# An antibody Fv against a biotin/lipoyl-binding protein

The starting design is an antibody Fv that sits across the strands and loops of a biotin/lipoyl-binding protein from Desulfuromonas acetexigens. The structures and binding effects described here may be plausible, but all are computed rather than measured.

Target: MTGATLFRQVGAPMPGKIFKLLVNVGDEVKAGETLLSTEAMKMETNVKAKEDGVVKEVLFKEGDQVQQGDLLVLLG

Starting design: VH: QVQLVQSGAEVKKPGSSVKVSCKASGYTSLSYNKHWVRQAPGQGLEWMGVINLKDGSTDYNQRFKGRVTITADESTSTAYMELSSLRSEDTAVYYCARQLQFLKVFAYWGQGTLVTVSS VL: DIVMTQTPLSLSVTPGQPASISCRSSRSALDDDGLYNLHWYLQKPGQSPQLLIYKASNPLIGVPDRFSGSGSGTDFTLKISRVEAEDVGVYYCSQFFDSQATFGQGTKLEIK

The predicted pose of the binder on its target:
Amino acid sequence: MTGATLFRQVGAPMPGKIFKLLVNVGDEVKAGETLLSTEAMKMETNVKAKEDGVVKEVLFKEGDQVQQGDLLVLLG
Amino acid sequence: QVQLVQSGAEVKKPGSSVKVSCKASGYTSLSYNKHWVRQAPGQGLEWMGVINLKDGSTDYNQRFKGRVTITADESTSTAYMELSSLRSEDTAVYYCARQLQFLKVFAYWGQGTLVTVSS
Amino acid sequence: DIVMTQTPLSLSVTPGQPASISCRSSRSALDDDGLYNLHWYLQKPGQSPQLLIYKASNPLIGVPDRFSGSGSGTDFTLKISRVEAEDVGVYYCSQFFDSQATFGQGTKLEIK
């Protein structure tokens, strides 16, 4: 099924703090590539691109607190 | 959950001023543009103005020009909106909103600040 | 000045039935990136507005798939394929132009 959306939205999987931010606006990424990691209760979780794309928005920086479902990265 | 935290409700007399703050809760903001939008009781949303936190530049709705001043403190990721010469018609909930840079859309809104102007 | 006109201003829908809200702008929402800076927000009772649809047709992450946006130029539509009780609130279209935002009057959606 082809989606109607022009962009891929990368959301926070759970509440936590941005631990590592590995991408910048303009970067080309591949499916499976880690974009950032979050930390909650001393556990690090990698957040990966599900599809190839170019980073269009980075909404948070290292140390920022996020909630489950927050938009973190927009790929185009 | 509210990602932008605004200052508390205010009761003001006509002719006075009010200053409302808006700070990113749990964020060190990457957003450079903070907007202010108000909503009078039972009415729709009305855009007031914007500040770019990086360079301090502002733009205002002409209906408010001369009465609204938007400022910011980049070091604390806080925007402020001051509305002067208050009238009863300025009774409203005042929202701040974070503009996304590429999408040019308000993805995050504060909880709102009720300002009541009465004698 | 940009004027955004929503129709209808009030909508009462039986649960499970579709709903459609029209937004018409006095100025094309097309930006030089080839996308429309036309967005849809929902304000549920007692809450702040929340983004639903950005750039005319893109649901924000977490928005149920029953919501869709379409349109071009000056005429845009928000559709809800099967209205649910949680969809109650006021829907606003908005255009972003030249650092400023303009909102429609809002459409109040109620459950019949």

H: and L: mark the binder's heavy and light chains, each numbered sequentially, and unprefixed residues are the target's. In CDR-H3, the backbone of H:Gln101, H:Phe102 and H:Leu103 hydrogen-bonds to Glu57. CDR-L2 makes backbone hydrogen bonds to Gln9, several light-chain side chains gather around Phe7, and CDR-H1 reaches Lys61 and Asp64. Each variant is built on the best design so far, which I call the reference.

## Around the rim of the site

The first variant is H:Y27W + L:I61V. H:Tyr27 rests on Asp64, while L:Ile61 packs against Gln9 and Leu71 and bonds to Gln9 through its backbone. This form of the binder is predicted to grip the target less tightly. It has no reliable pose, so I can only guess that tryptophan crowds its site or valine leaves a gap.

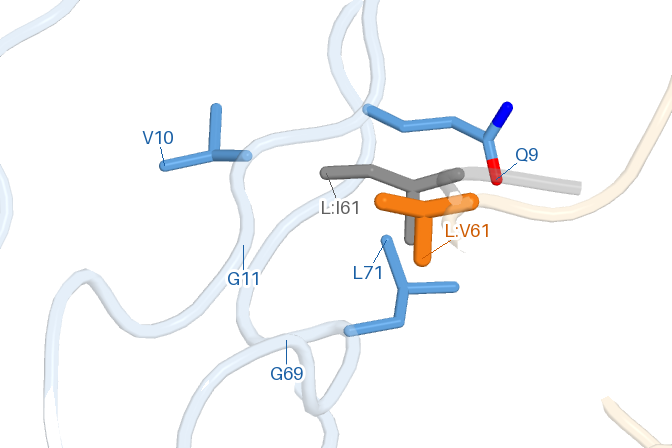
L:I61V near Gln9 and Leu71, with the old side chain gray, the new one orange and target residues blue. The close-ups each come from a single predicted structure, whose polar contacts are dashed; the text goes by what most predictions agree on, which may be fewer bonds.

Consider H:L30P + H:F102Y + H:Y108P + L:Y54M. H:Leu30 has no steady contact, and H:Phe102 lies against Phe7, Lys56, Glu57 and Leu74. H:Tyr108 touches Leu59 and bonds to the Leu71 backbone, and L:Tyr54 covers Phe7 and Gln9. Predicted affinity is raised, and this becomes the reference. H:Tyr102 keeps all of phenylalanine's contacts, but H:Pro30 only grazes Val25 and Val58, H:Pro108 loses steady contact, and L:Met54 just brushes Gln9. The contacts do not explain the gain, though the prolines might stiffen their loops.

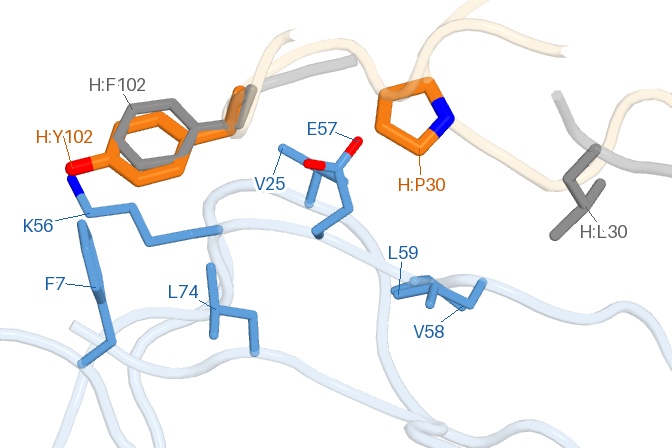
H:F102Y and H:L30P, with Phe7, Val25, Lys56, Glu57, Val58 and Leu74.

## The light chain near the target's N-terminus

In L:G34R + L:L35N, the original glycine makes no lasting contact and the leucine packs on Phe7. Our model estimates that the pair boosts binding, so both are carried forward. L:Asn35 still meets Phe7, and L:Arg34 finds no regular partner. In the heavy chain, H:Val2 now packs on Gln65, H:Gly26 makes a backbone-to-backbone bond with it, and H:Tyr27 reaches Phe60, while H:Thr28 leaves Lys61. The benefit may come from a small shift in how the whole Fv sits.

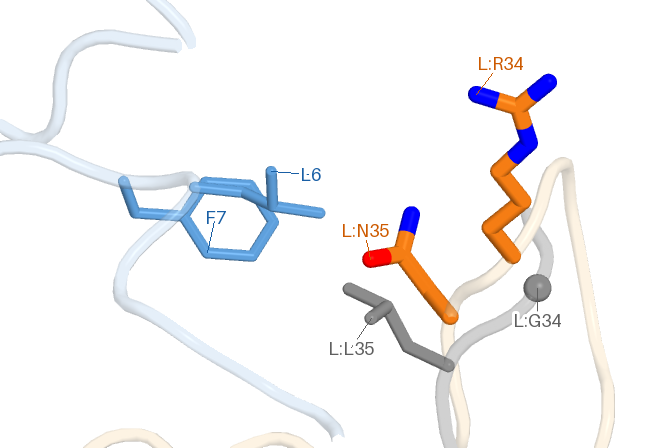
L:L35N and L:G34R, with Leu6 and Phe7.

H:S29T + L:S57N replaces two serines that only skim Lys61 and Ala4, respectively. This form is expected to grip about as tightly as the reference, which stays. Both new side chains pack against those partners, L:Tyr36 reaches Gly3, and L:Asn58 engages Thr5 and Leu6. However, heavy-chain packing on Gln65, Phe60 and Leu59 is reduced, so gains and losses may cancel.

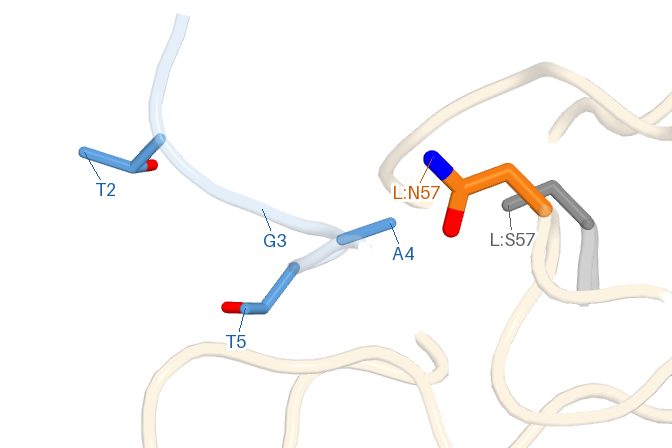
L:S57N beside Thr2, Gly3, Ala4 and Thr5.

## CDR-H3 and its neighbors

Consider H:L103Y + L:L60Y. In the reference, H:Leu103 packs on Leu74 and bonds to Glu57 through its backbone, while L:Leu60 touches Leu71. Predicted affinity is sharply lowered. No convincing complex forms, perhaps because two bulky rings cannot fit where leucines meet leucines.

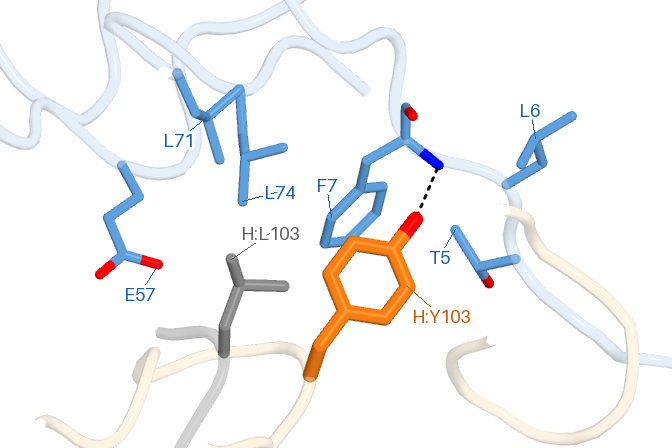
H:L103Y with Phe7, Glu57, Leu71 and Leu74.

H:Y102E + L:L60I changes the ring lying on Phe7, Lys56, Glu57 and Leu74, along with the light-chain leucine on Leu71. Our model estimates that this greatly diminishes binding. It cannot place the Fv with confidence. Glutamate is the likelier culprit, since it would bring a negative charge beside Glu57 and onto a partly hydrophobic patch.

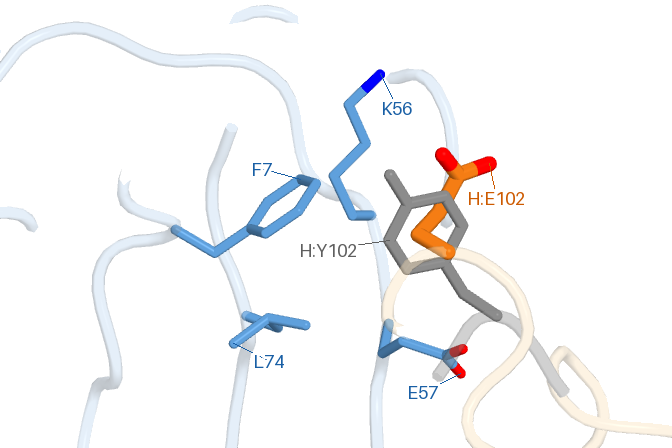
H:Y102E with Phe7, Lys56, Glu57 and Leu74.

H:R98S + H:Y102N replaces the same ring and an arginine that hydrogen-bonds to the Leu59 backbone. This form is predicted to grip far less tightly, again without a trustworthy pose. Serine probably cannot span the arginine's distance, and asparagine, though uncharged, offers little surface for Phe7 and Leu74.

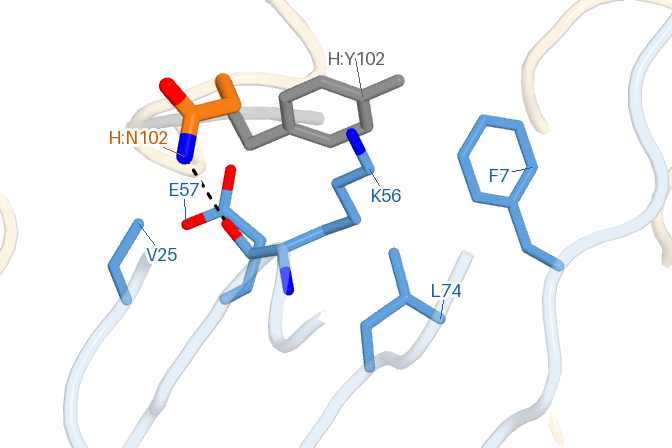
H:Y102N with Phe7, Lys56, Glu57 and Leu74.

Consider H:Y27K + H:P30K + H:R98I + H:Y102D. In the reference, H:Tyr27 packs on Phe60 and Asp64, and H:Pro30 on Leu59, Phe60 and Lys61. H:Arg98 and H:Tyr102 sit as just described. Computed affinity falls steeply, and the docking is unresolved. Three packing residues become charged and a hydrogen-bond donor disappears, so no single change can be blamed.

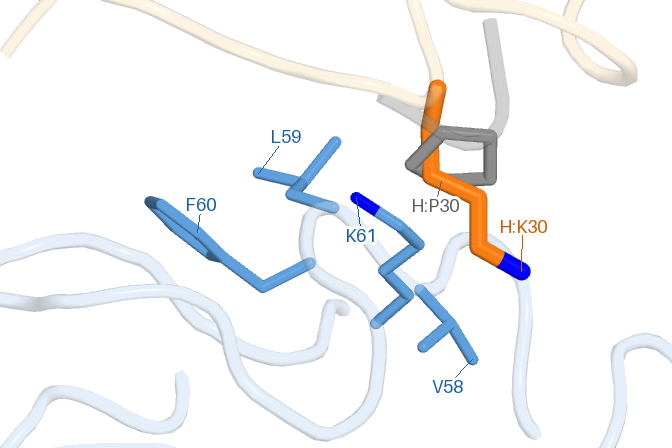
H:P30K beside Val58, Leu59, Phe60 and Lys61.

H:T28H + H:Q101K alters a threonine that bonds to Asp64 through both backbone and side chain, and a glutamine whose backbone bonds to Glu57. Our model estimates that binding is diminished. Those bonds survive, and H:His28 adds packing on Lys61 and Asp64. But H:Arg98 loses Leu59, H:Val2 loses Gln65 and L:Leu60 loses Leu71, suggesting a local fit bought at the expense of the wider interface. The lysine gains no salt bridge to Glu57.

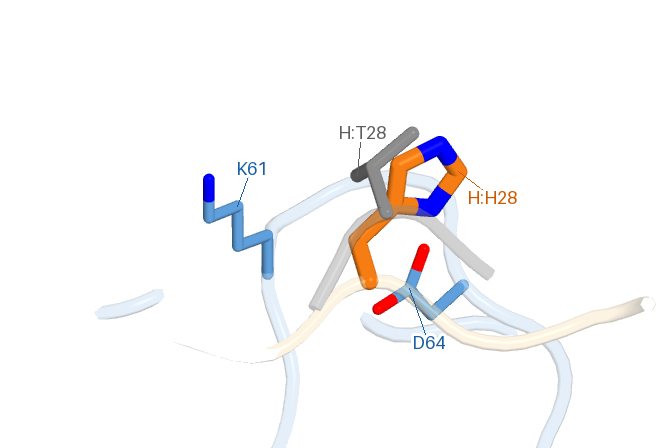
H:T28H with Lys61 and Asp64.

H:Y102L + L:N58M exchanges the tyrosine on Phe7, Lys56, Glu57 and Leu74, plus an asparagine lightly touching Thr5, Leu6 and Phe7. This form is predicted to hold the target much more weakly. H:Leu102 keeps Phe7 and Lys56 but loses Leu74 and Glu57, including the backbone bond. L:Met58 and H:Leu103 pack on Phe7, while heavy-chain contacts with Gln65, Phe60 and Lys61 drop away. Hydrophobicity alone seems insufficient at H:102, where a flat ring may also position the loop.

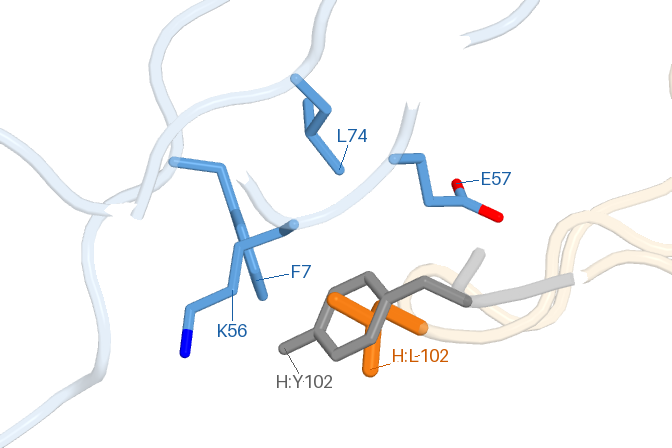
H:Y102L with Phe7, Lys56, Glu57 and Leu74.

Consider H:S29P + H:P30L + H:L103Y + L:P59R. H:Ser29 brushes Lys61, H:Pro30 covers Leu59 through Lys61, H:Leu103 meets Glu57 and Leu74, and the L:Pro59 backbone bonds to Gln9. Predicted affinity is much lower, with no dependable pose. Moving prolines could reshape two loops, but H:L103Y is also shared with an earlier undocked variant, which makes crowding there a reasonable suspicion.

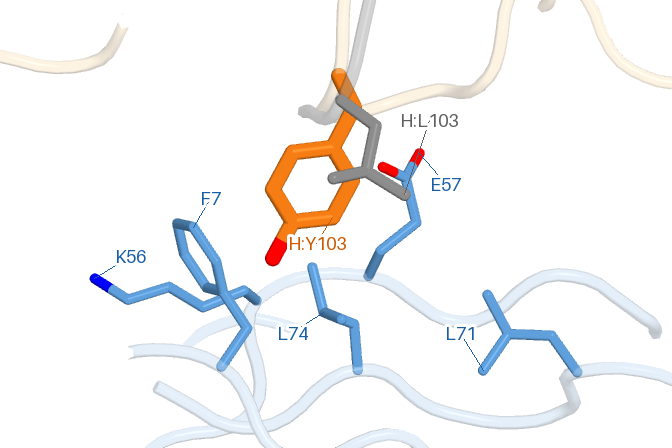
H:L103Y, with the variant laid onto the earlier design's pose, near Phe7, Glu57, Leu71 and Leu74.

## CDR-L2 and the adjoining heavy-chain contacts

The next variant is H:L100T + H:L103S + L:P59I + L:I61L. The two leucines pack on Leu59 and Leu74, respectively. Both light-chain residues bond to Gln9 through their backbones, and L:Ile61 also packs on Gln9 and Leu71. Our model estimates weaker binding. The Gln9 bonds persist, H:Ser103 adds a bond to Glu57, and L:Asn58 gains bonds to the Thr5 and Phe7 backbone. Yet H:Thr100 hardly reaches Leu59, serine gives up Leu74, and L:Leu60 leaves Leu71. Extra hydrogen bonds apparently do not repay the lost hydrophobic packing.

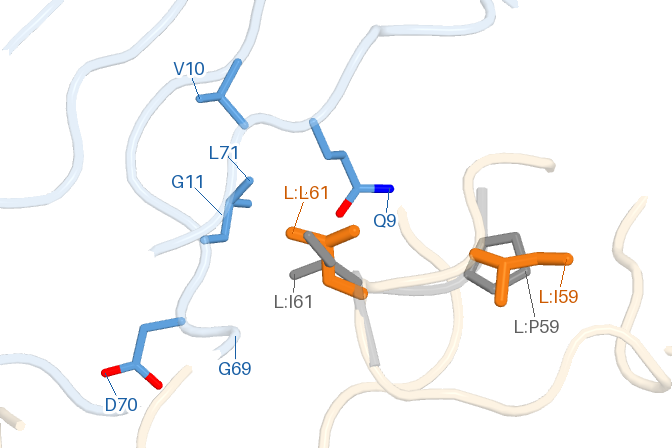
L:I61L and L:P59I, with Gln9, Val10, Gly11 and Leu71.

H:L103H + L:L60Q puts polar side chains in place of the leucines on Leu74 and Leu71. This form is expected to grip far less tightly. No credible pose emerges. Both changes plausibly suit these greasy partners poorly, and histidine, like tyrosine, may be the wrong shape for H:103.

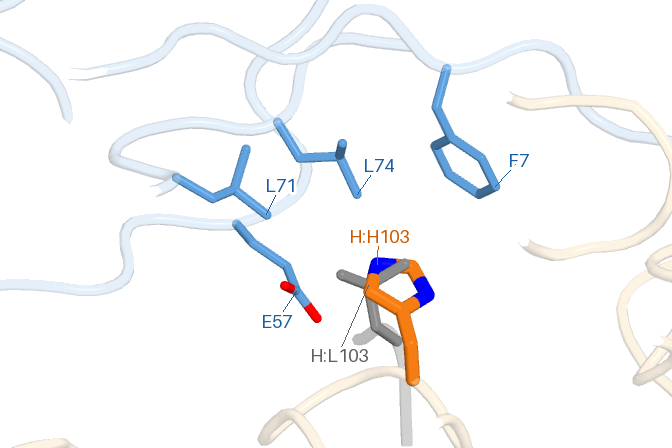
H:L103H with Phe7, Glu57, Leu71 and Leu74.

Consider H:G26E + H:S31E + L:L60F + L:I61L. H:Gly26 bonds to the Gln65 backbone and H:Ser31 has no stable contact. Both light-chain residues touch Leu71, and L:Ile61 also holds Gln9. Predicted affinity is lowered. All four positions keep their previous roles, so a ring can fit at L:60. The losses are H:Val2 on Gln65 and H:Pro30 on Leu59 and Phe60, possibly because the glutamates disturb CDR-H1 near the acidic Asp64.

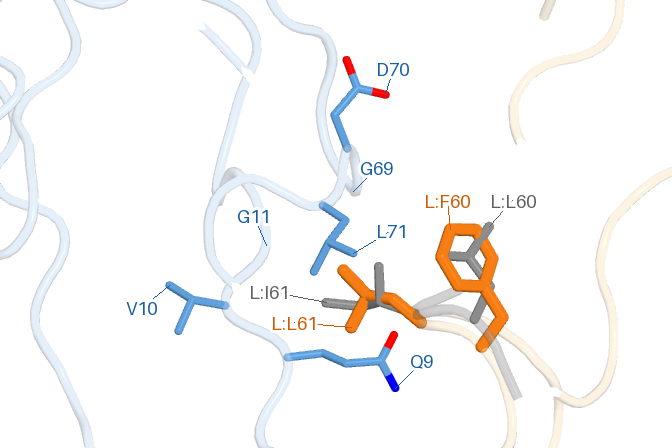
L:I61L and L:L60F, with Gln9, Gly69, Asp70 and Leu71.

L:S57L + L:N58D changes a serine that grazes Ala4 and an asparagine loosely touching Thr5, Leu6 and Phe7. Our model estimates that this boosts binding, making it the reference. L:Leu57 packs on Ala4 and Leu6. L:Asp58 packs along Thr5 to Phe7 and bonds to the Leu6 and Phe7 backbone, where its carboxylate probably accepts hydrogen bonds from amide groups. H:Gln1 gains a backbone bond to Gln65, although H:Val2 leaves that residue and H:Tyr27 and H:Pro30 leave Phe60. A firmer hold on the N-terminal segment likely outweighs those losses, but the credit belongs to the pair.

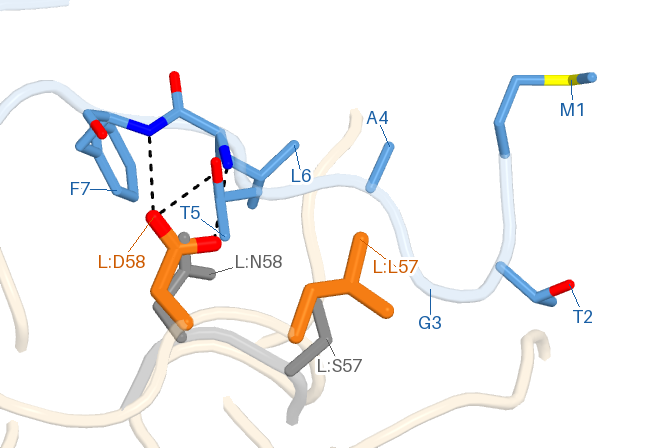
L:N58D and L:S57L along the target's Met1 to Phe7.

## What this target wants

The best design overall carries H:L30P + H:F102Y + H:Y108P + L:G34R + L:L35N + L:Y54M + L:S57L + L:N58D. It is predicted to bind far better than the start, with a moderately confident interface.

Final design: VH: QVQLVQSGAEVKKPGSSVKVSCKASGYTSPSYNKHWVRQAPGQGLEWMGVINLKDGSTDYNQRFKGRVTITADESTSTAYMELSSLRSEDTAVYYCARQLQYLKVFAPWGQGTLVTVSS VL: DIVMTQTPLSLSVTPGQPASISCRSSRSALDDDRNYNLHWYLQKPGQSPQLLIMKALDPLIGVPDRFSGSGSGTDFTLKISRVEAEDVGVYYCSQFFDSQATFGQGTKLEIK

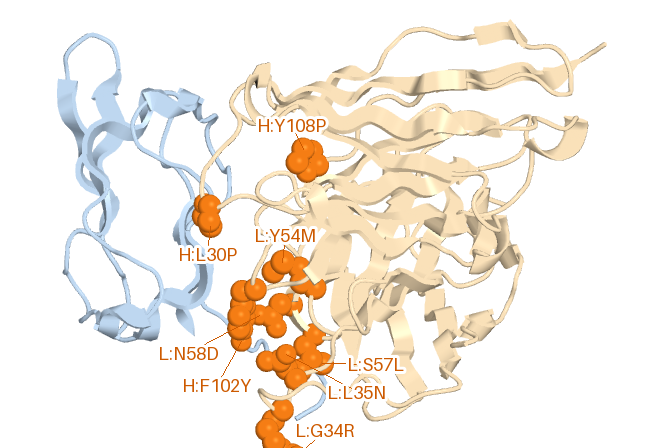
The final complex, with the target pale blue, the binder pale orange and the side chains that differ from the start as orange spheres.

No change is tested alone, so these preferences are inferred. The predictions favor a CDR-H3 whose backbone bonds to Glu57, with tyrosine or phenylalanine at H:102 covering Phe7, Lys56 and Leu74. On either side, they favor leucines at H:100 and H:103, against Leu59 and Leu74.

In CDR-L2, they favor keeping the backbone bonds from L:Pro59 and L:Ile61 to Gln9 and hydrophobic packing on Leu71. Leucine at L:57 together with aspartate at L:58 suits the side chains and exposed backbone of Ala4 to Phe7. The heavy-chain contacts from Phe60 to Gln67 shift between designs and look more negotiable.

The predictions argue against charged, small polar or aliphatic replacements for the H:102 ring, against rings or small polar residues at H:103, and against trading hydrophobic packing for extra hydrogen bonds.